Engineer: The target is holo-[acyl-carrier-protein] synthase from Acidobacteriota.

Target sequence: MIVGVGHDVFEVSRMEAELRLEGPPVRDELFTQGEIAYCEAKRYPARHFAARFAAKEALFKALGTEVPRGQRWREVEICNEPTGKPTVLLHGWTGDLVRGRHIDAVLLSLSHTAELAAATVVLESREAGTPTGER

Starting minibinder: DIYRIVNEPDFVQRMVDFARRNPAPTKEDIKRFAREQLPDLALSEDDLEIVVKAVIVLKLHGLDQ

Computed backbone of the complex, before any changes:
Amino acid sequence: MIVGVGHDVFEVSRMEAELRLEGPPVRDELFTQGEIAYCEAKRYPARHFAARFAAKEALFKALGTEVPRGQRWREVEICNEPTGKPTVLLHGWTGDLVRGRHIDAVLLSLSHTAELAAATVVLESREAGTPTGER
Amino acid sequence: DIYRIVNEPDFVQRMVDFARRNPAPTKEDIKRFAREQLPDLALSEDDLEIVVKAVIVLKLHGLDQ
Repeated sequence: MIVGVGHDVFEVSRMEAELRLEGPPVRDELFTQGEIAYCEAKRYPARHFAARFAAKEALFKALGTEVPRGQRWREVEICNEPTGKPTVLLHGWTGDLVRGRHIDAVLLSLSHTAELAAATVVLESREAGTPTGER
Repeated sequence: DIYRIVNEPDFVQRMVDFARRNPAPTKEDIKRFAREQLPDLALSEDDLEIVVKAVIVLKLHGLDQ
């Protein structure tokens, strides 16, 4: 059963502007070392950073938590399988929240162009409560 | 706690004003701002980093909206 859906669209140029700052705080404060290594290996790093930011936003929207400030951005880690398929790894408080809501799957779709990054998150619960005739 | 404060409209406005005056703030600049704005709180390093992230995210979303 789908128990949450979140979507976010984000301008790549905004991420690029923050990444260009001297000693850019955005990189180390919002992204894990694994995410940084992945994105910086790409031909257009800002597009991949922007897509990951959009994915984190989409996840928080799907959870219905207060966004955007004060979230633990690095607790939502976007990973890639060898095939290139993106997945979500959850840590810390955010991981505990998802488990406490009995969310069994976090499904992610990412896309980006030179100008925009987009992400959709679907939260799925396979909670098999045995209803006693209830709907 | 600090998560509630960074989402309060009054504090959000203070962060907007700070970011407009400091378009390229360092992490240390933001921490100093946090201490100045919240003198009555014993801010831990973790608290300061939350404010740093809040300012960064505010800038990513655009100060002019």

Analyst: All structures and outcomes here are computed predictions, not measurements.

Engineer: With E49M/I50L in the binder, is predicted binding tightened or loosened?

Analyst: Greatly loosened, by the look of it. In helix 4, binder Glu49 sits near the like-charged target Glu29, and binder Ile50 grazes target Gly70. Removing that repulsion might seem helpful, but the mutant cannot be placed reliably, so its contacts offer no explanation. The starting design remains the current lead.

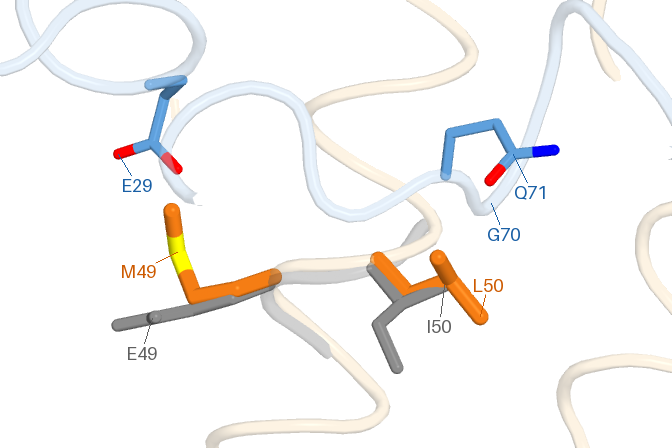
E49M/I50L overlaid on the earlier pose, with old side chains gray, new ones orange, and target Glu29, Gly70 and Gln71 blue. The close-ups each come from a single predicted structure, whose polar contacts are dashed; some don't hold up in repeat predictions, and the text doesn't count them.

Engineer: Is K27E/L60Q a predicted improvement or a regression?

Analyst: A large regression, with no dependable pose. In the current lead, Lys27 forms a salt bridge with target Glu29, and Leu60 nestles against target Phe10, Met15, Glu18 and Phe53. Either setting acid against acid or putting a polar amide into a mostly hydrophobic patch could be responsible.

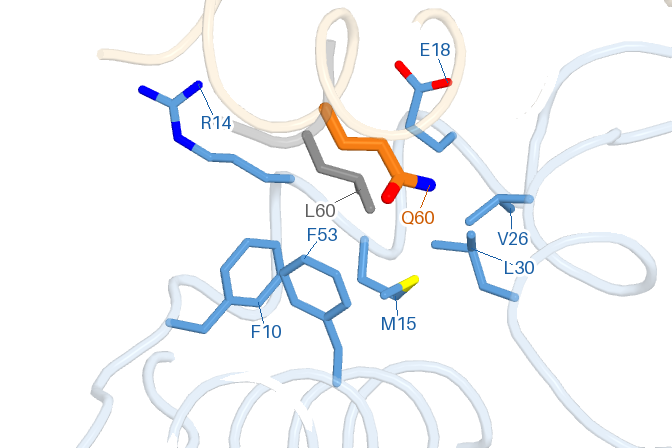
L60Q overlaid on the earlier pose, near target Phe10, Met15, Glu18 and Phe53.

Engineer: Is D10E/K53V likely to gain or lose affinity?

Analyst: Likely to gain, and it becomes the current lead. Binder position 10, in helix 2, makes no lasting contact either way. Binder Lys53 rests against target Glu29, whereas valine lightly brushes target Glu29, Leu30, Gln71 and Trp73. A compact nonpolar group may suit that partly hydrophobic spot, though neither mutation is tested alone.

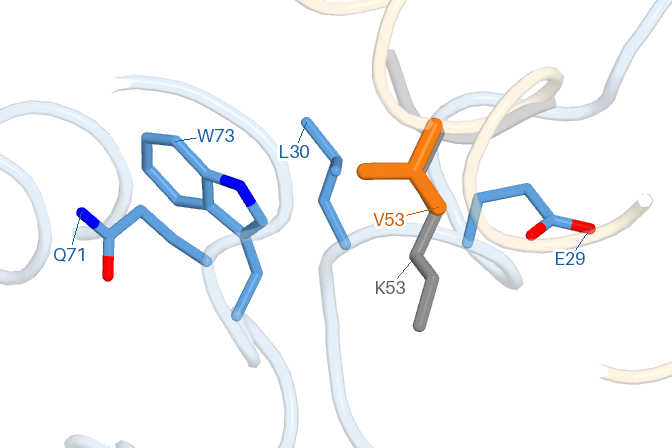
K53V beside target Glu29, Leu30, Gln71 and Trp73.

Engineer: True or false: adding Q13R/V52T strengthens predicted binding.

Analyst: True, and both mutations join the current lead. Binder position 13 has no stable contact before or after. Binder Thr52 lies against target Glu29 as valine does, but its hydroxyl may better suit that polar neighbor. Elsewhere, binder Lys27 gains packing with target Pro25, and binder Glu49 gains a salt bridge to target Arg74, suggesting a subtly better fit.

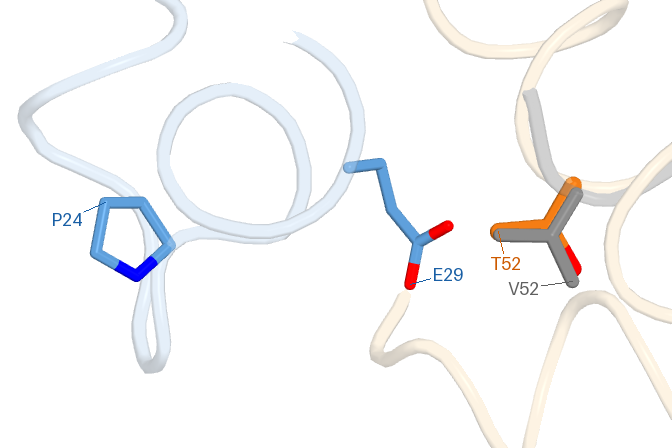
V52T with target Pro24 and Glu29.

Engineer: Does I56L/H61K tighten or loosen binding?

Analyst: It is predicted to loosen it, so the current lead stays. Binder Ile56 contacts target Pro25, Val26, Glu29 and Leu30, and leucine loses the last of these. At binder position 61, lysine keeps target Phe53 and turns histidine's hydrogen bond with target Glu57 into a salt bridge, but drops a backbone hydrogen bond with target Arg14. Either loss may outweigh the new charge pair.

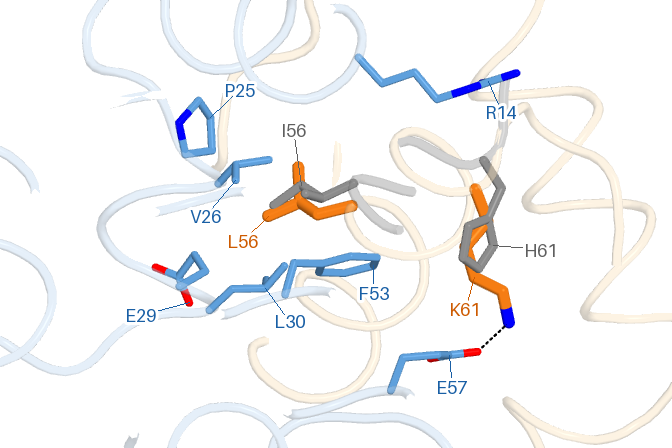
I56L/H61K among target Arg14, Val26, Leu30, Phe53 and Glu57.

Engineer: Is P23V/K27H an improvement or a regression over the current lead?

Analyst: A large predicted regression. Binder loop position 23 only skims target Leu21 either way. Binder His27 replaces the salt bridge to target Glu29 with a hydrogen bond and leans on target Pro24, while binder Ile56 loses target Pro25. Despite new contacts elsewhere, giving up lysine's charge or proline's rigidity appears costly.

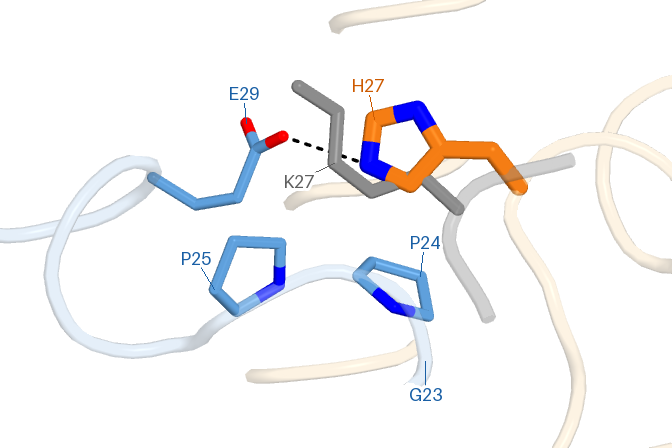
K27H near target Pro24, Pro25 and Glu29.

Engineer: Assess whether D46E/T52V is likely to gain or lose affinity.

Analyst: Likely to lose. Binder Glu46 picks up only a faint contact with target Arg72. Binder Val52 still meets target Glu29, but the contacts with target Pro25 and Arg74 that came with Q13R/V52T disappear. That points toward threonine being useful, without isolating it.

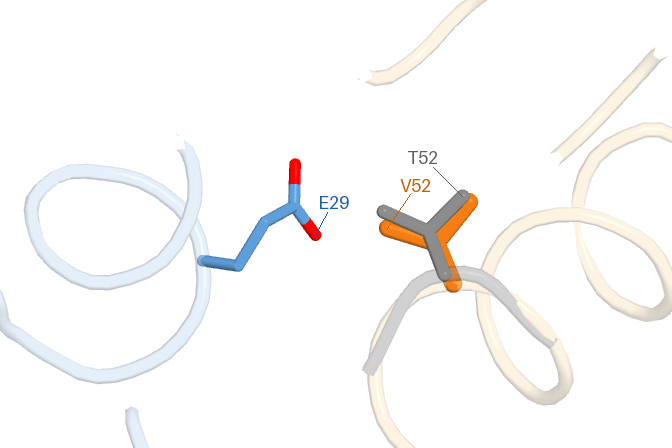
T52V beside target Glu29.

Engineer: True or false: A24R/K59Y strengthens binding.

Analyst: False; predicted binding is much weaker, and no reliable pose emerges. Binder Ala24, in a loop, grazes target Leu21, while binder Lys59 packs against target Glu18 and forms a salt bridge with it. Tyrosine cannot supply that charge, and arginine may be too bulky for the loop.

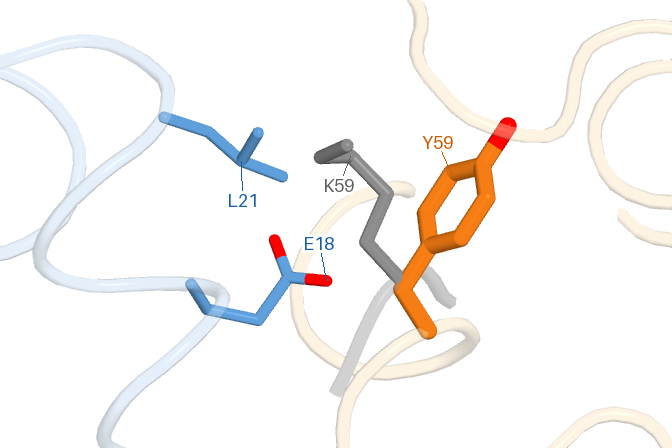
K59Y with target Glu18 and Leu21.

Engineer: With I5R/I56L, is modelled binding tightened or loosened?

Analyst: Loosened considerably. Binder position 5, in helix 1, has no persistent contact in either form. Binder Leu56 keeps target Glu29 but loses target Pro25, Val26 and Leu30. Both mutants carrying I56L fare worse, which suggests that isoleucine's branching fits this surface better.

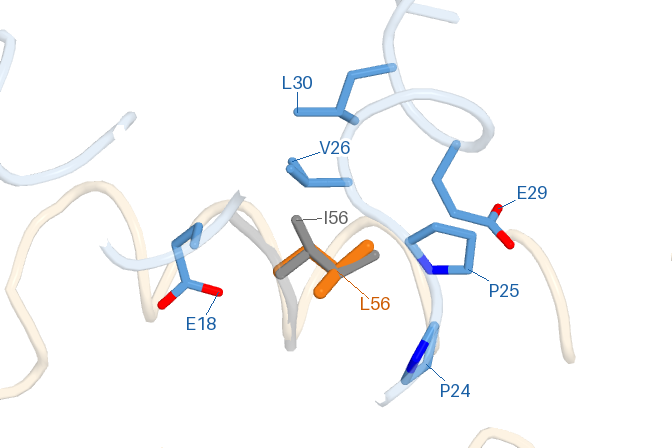
I56L near target Pro25, Val26, Glu29 and Leu30.

Engineer: Is A19K/A24R an improvement or a regression?

Analyst: A large regression in predicted binding. Binder position 19 still has no regular contact, and binder Arg24 makes fuller contact with target Leu21 than alanine does. However, binder Val6, Lys27 and Glu49 lose their contacts with target Arg69, Pro25 and Arg74, respectively. The longer, positive side chains may shift how the binder sits.

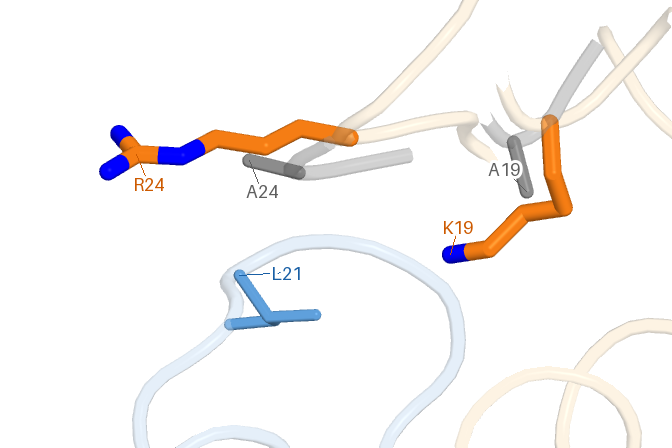
A19K/A24R with target Leu21.

Engineer: Should Y3W/K59R gain or lose affinity?

Analyst: It is likely to lose affinity. Binder Trp3 keeps tyrosine's contact with target Gly70 and adds target Arg72, and binder Arg59 preserves the salt bridge to target Glu18. The cost may lie elsewhere: although some new packing appears, binder Glu49 loses target Arg74 and binder Leu60 loses target Val26.

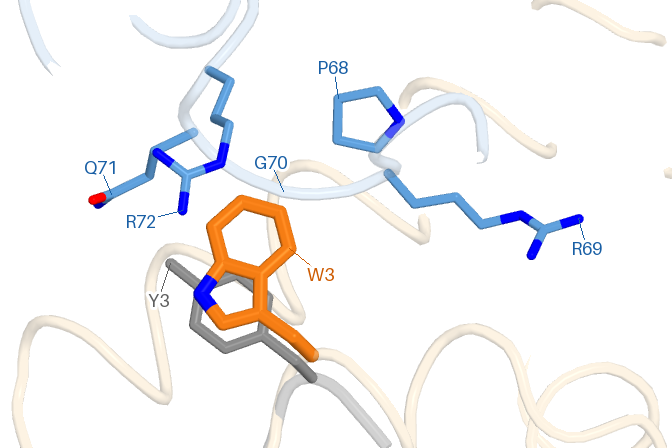
Y3W beside target Arg69, Gly70 and Arg72.

Engineer: True or false: N7D/E10D strengthens binding.

Analyst: False; binding is predicted to weaken. Binder Asn7, in helix 1, hydrogen-bonds to both the backbone and side chain of target Arg69. Aspartate retains only the backbone bond and some packing, with no salt bridge despite its charge. The salt bridge to target Arg74 also goes. Binder position 10 still lacks a lasting contact, though its reversion could contribute.

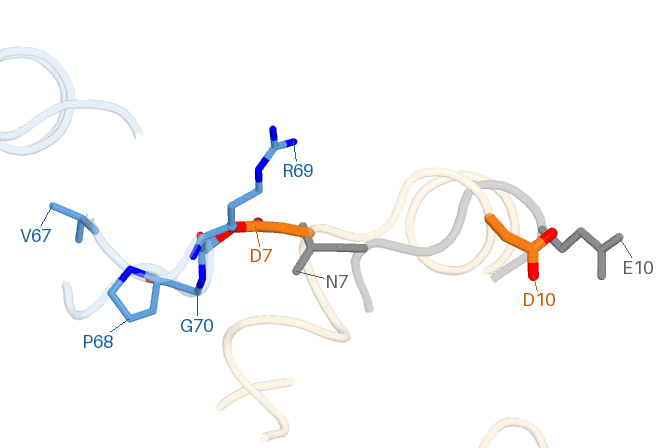
N7D/E10D with target Pro68, Arg69 and Gly70.

Engineer: Does A19G/E49D tighten or loosen predicted binding?

Analyst: It loosens it sharply, leaving no trustworthy pose. Aspartate may be too short to reach target Arg74 as binder Glu49 does. Binder Ala19 has no stable target contact, but glycine there could destabilize helix 2.

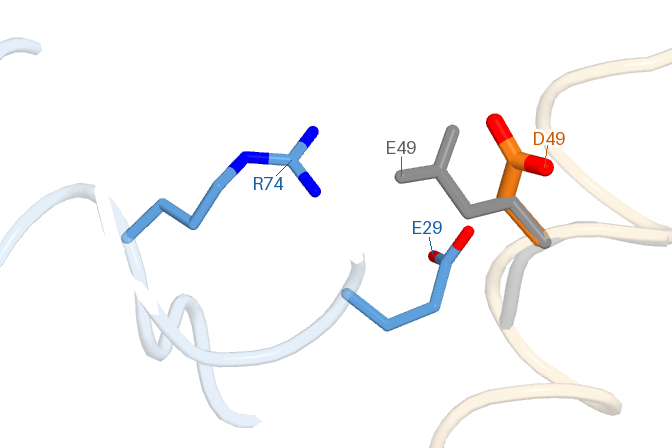
E49D overlaid on the earlier pose, near target Glu29 and Arg74.

Engineer: Is N7Q/T52I an improvement or a regression?

Analyst: A large predicted regression. Binder Gln7 loses asparagine's hydrogen bonds to target Arg69. Binder Val6 and Val12 also let go of that arginine, and binder Tyr3 leaves target Gly70. Since binder Ile52 still meets target Glu29, the longer amide is a plausible cause, though losing threonine's hydroxyl may matter too.

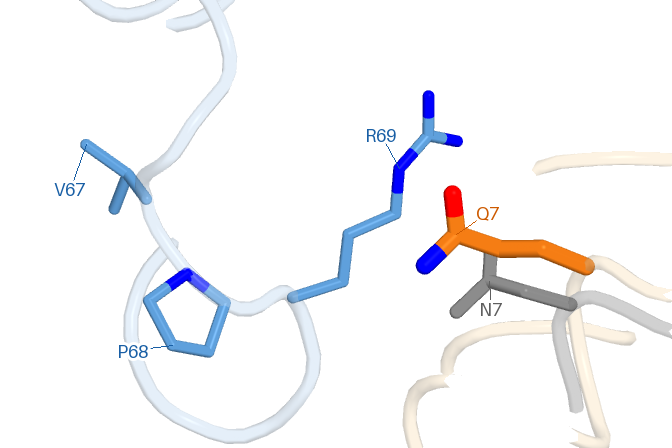
N7Q near target Val67, Pro68 and Arg69.

Engineer: Assess whether E28A/K59Y is likely to gain or lose affinity.

Analyst: Likely to lose a great deal, and its placement is uncertain. Binder Glu28, in helix 3, has no consistent target contact, while tyrosine again removes the charge that pairs with target Glu18. Both K59Y mutants behave alike, which implicates that salt bridge.

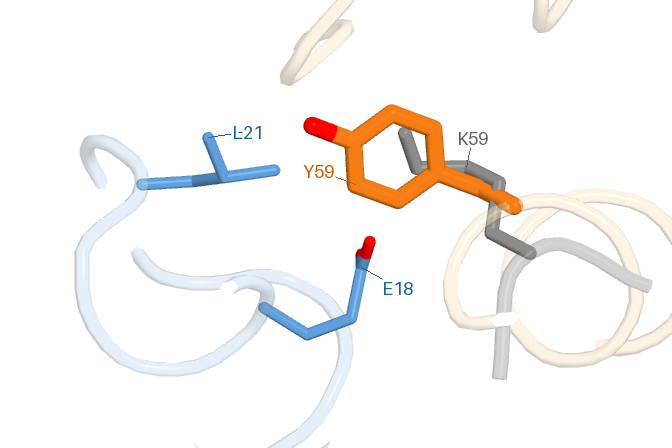
K59Y overlaid on the earlier pose, beside target Glu18 and Leu21.

Engineer: True or false: V6L/A24R strengthens binding.

Analyst: False; computed binding is far weaker. Binder Val6 rests on target Arg69, which leucine hardly reaches, and binder Arg24 only skims target Leu21, as alanine does. Binder Ala54 also loses target Arg69, and the salt bridge to target Arg74 breaks. Leucine may disturb the packing, but every A24R mutant fares badly, so the cause stays open.

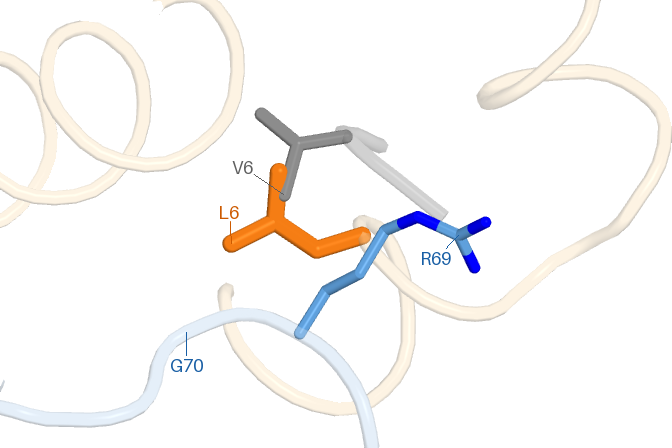
V6L beside target Arg69 and Gly70.

Engineer: Which design comes out best overall?

Analyst: The one carrying D10E/Q13R/V52T/K53V, which is predicted to bind far better than the start and has a confidently modelled interface.

Final sequence: DIYRIVNEPEFVRRMVDFARRNPAPTKEDIKRFAREQLPDLALSEDDLEIVTVAVIVLKLHGLDQ

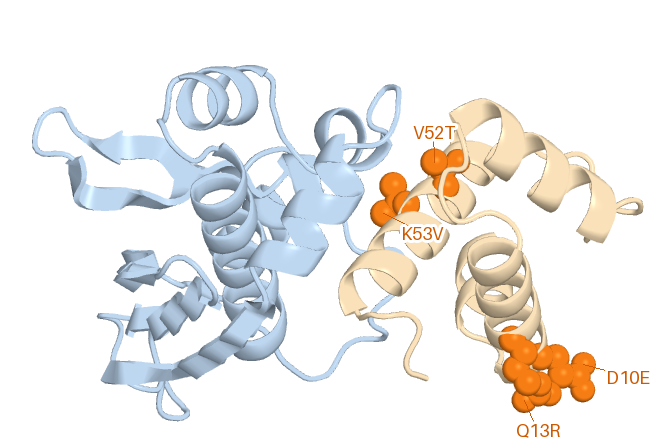
The final complex, with the target pale blue, the binder pale orange and the D10E/Q13R/V52T/K53V side chains as orange spheres.

Engineer: What does this target want from a binder?

Analyst: The predictions favor a hydrophobic face on helix 4, with binder Ile56, Val57 and Leu60 covering target Phe10, Met15, Val26, Leu30, Phe53 and Trp73. Around it they favor matched charges: binder Lys27, Glu49 and Lys59 against target Glu29, Arg74 and Glu18, respectively. Binder His61 hydrogen-bonds to target Arg14 and Glu57, while target Arg69 is held by the short amide of binder Asn7 and the small nonpolar Val6, Val12 and Ala54. Compact Thr52 and Val53 in the binder appear to suit the area near target Glu29.

Because the mutations come in pairs, single-position lessons are inferences. Still, the predictions argue against removing those charges, making binder position 60 polar, changing the branching at 56, shortening 49, lengthening 6 or 7, or putting arginine at 24.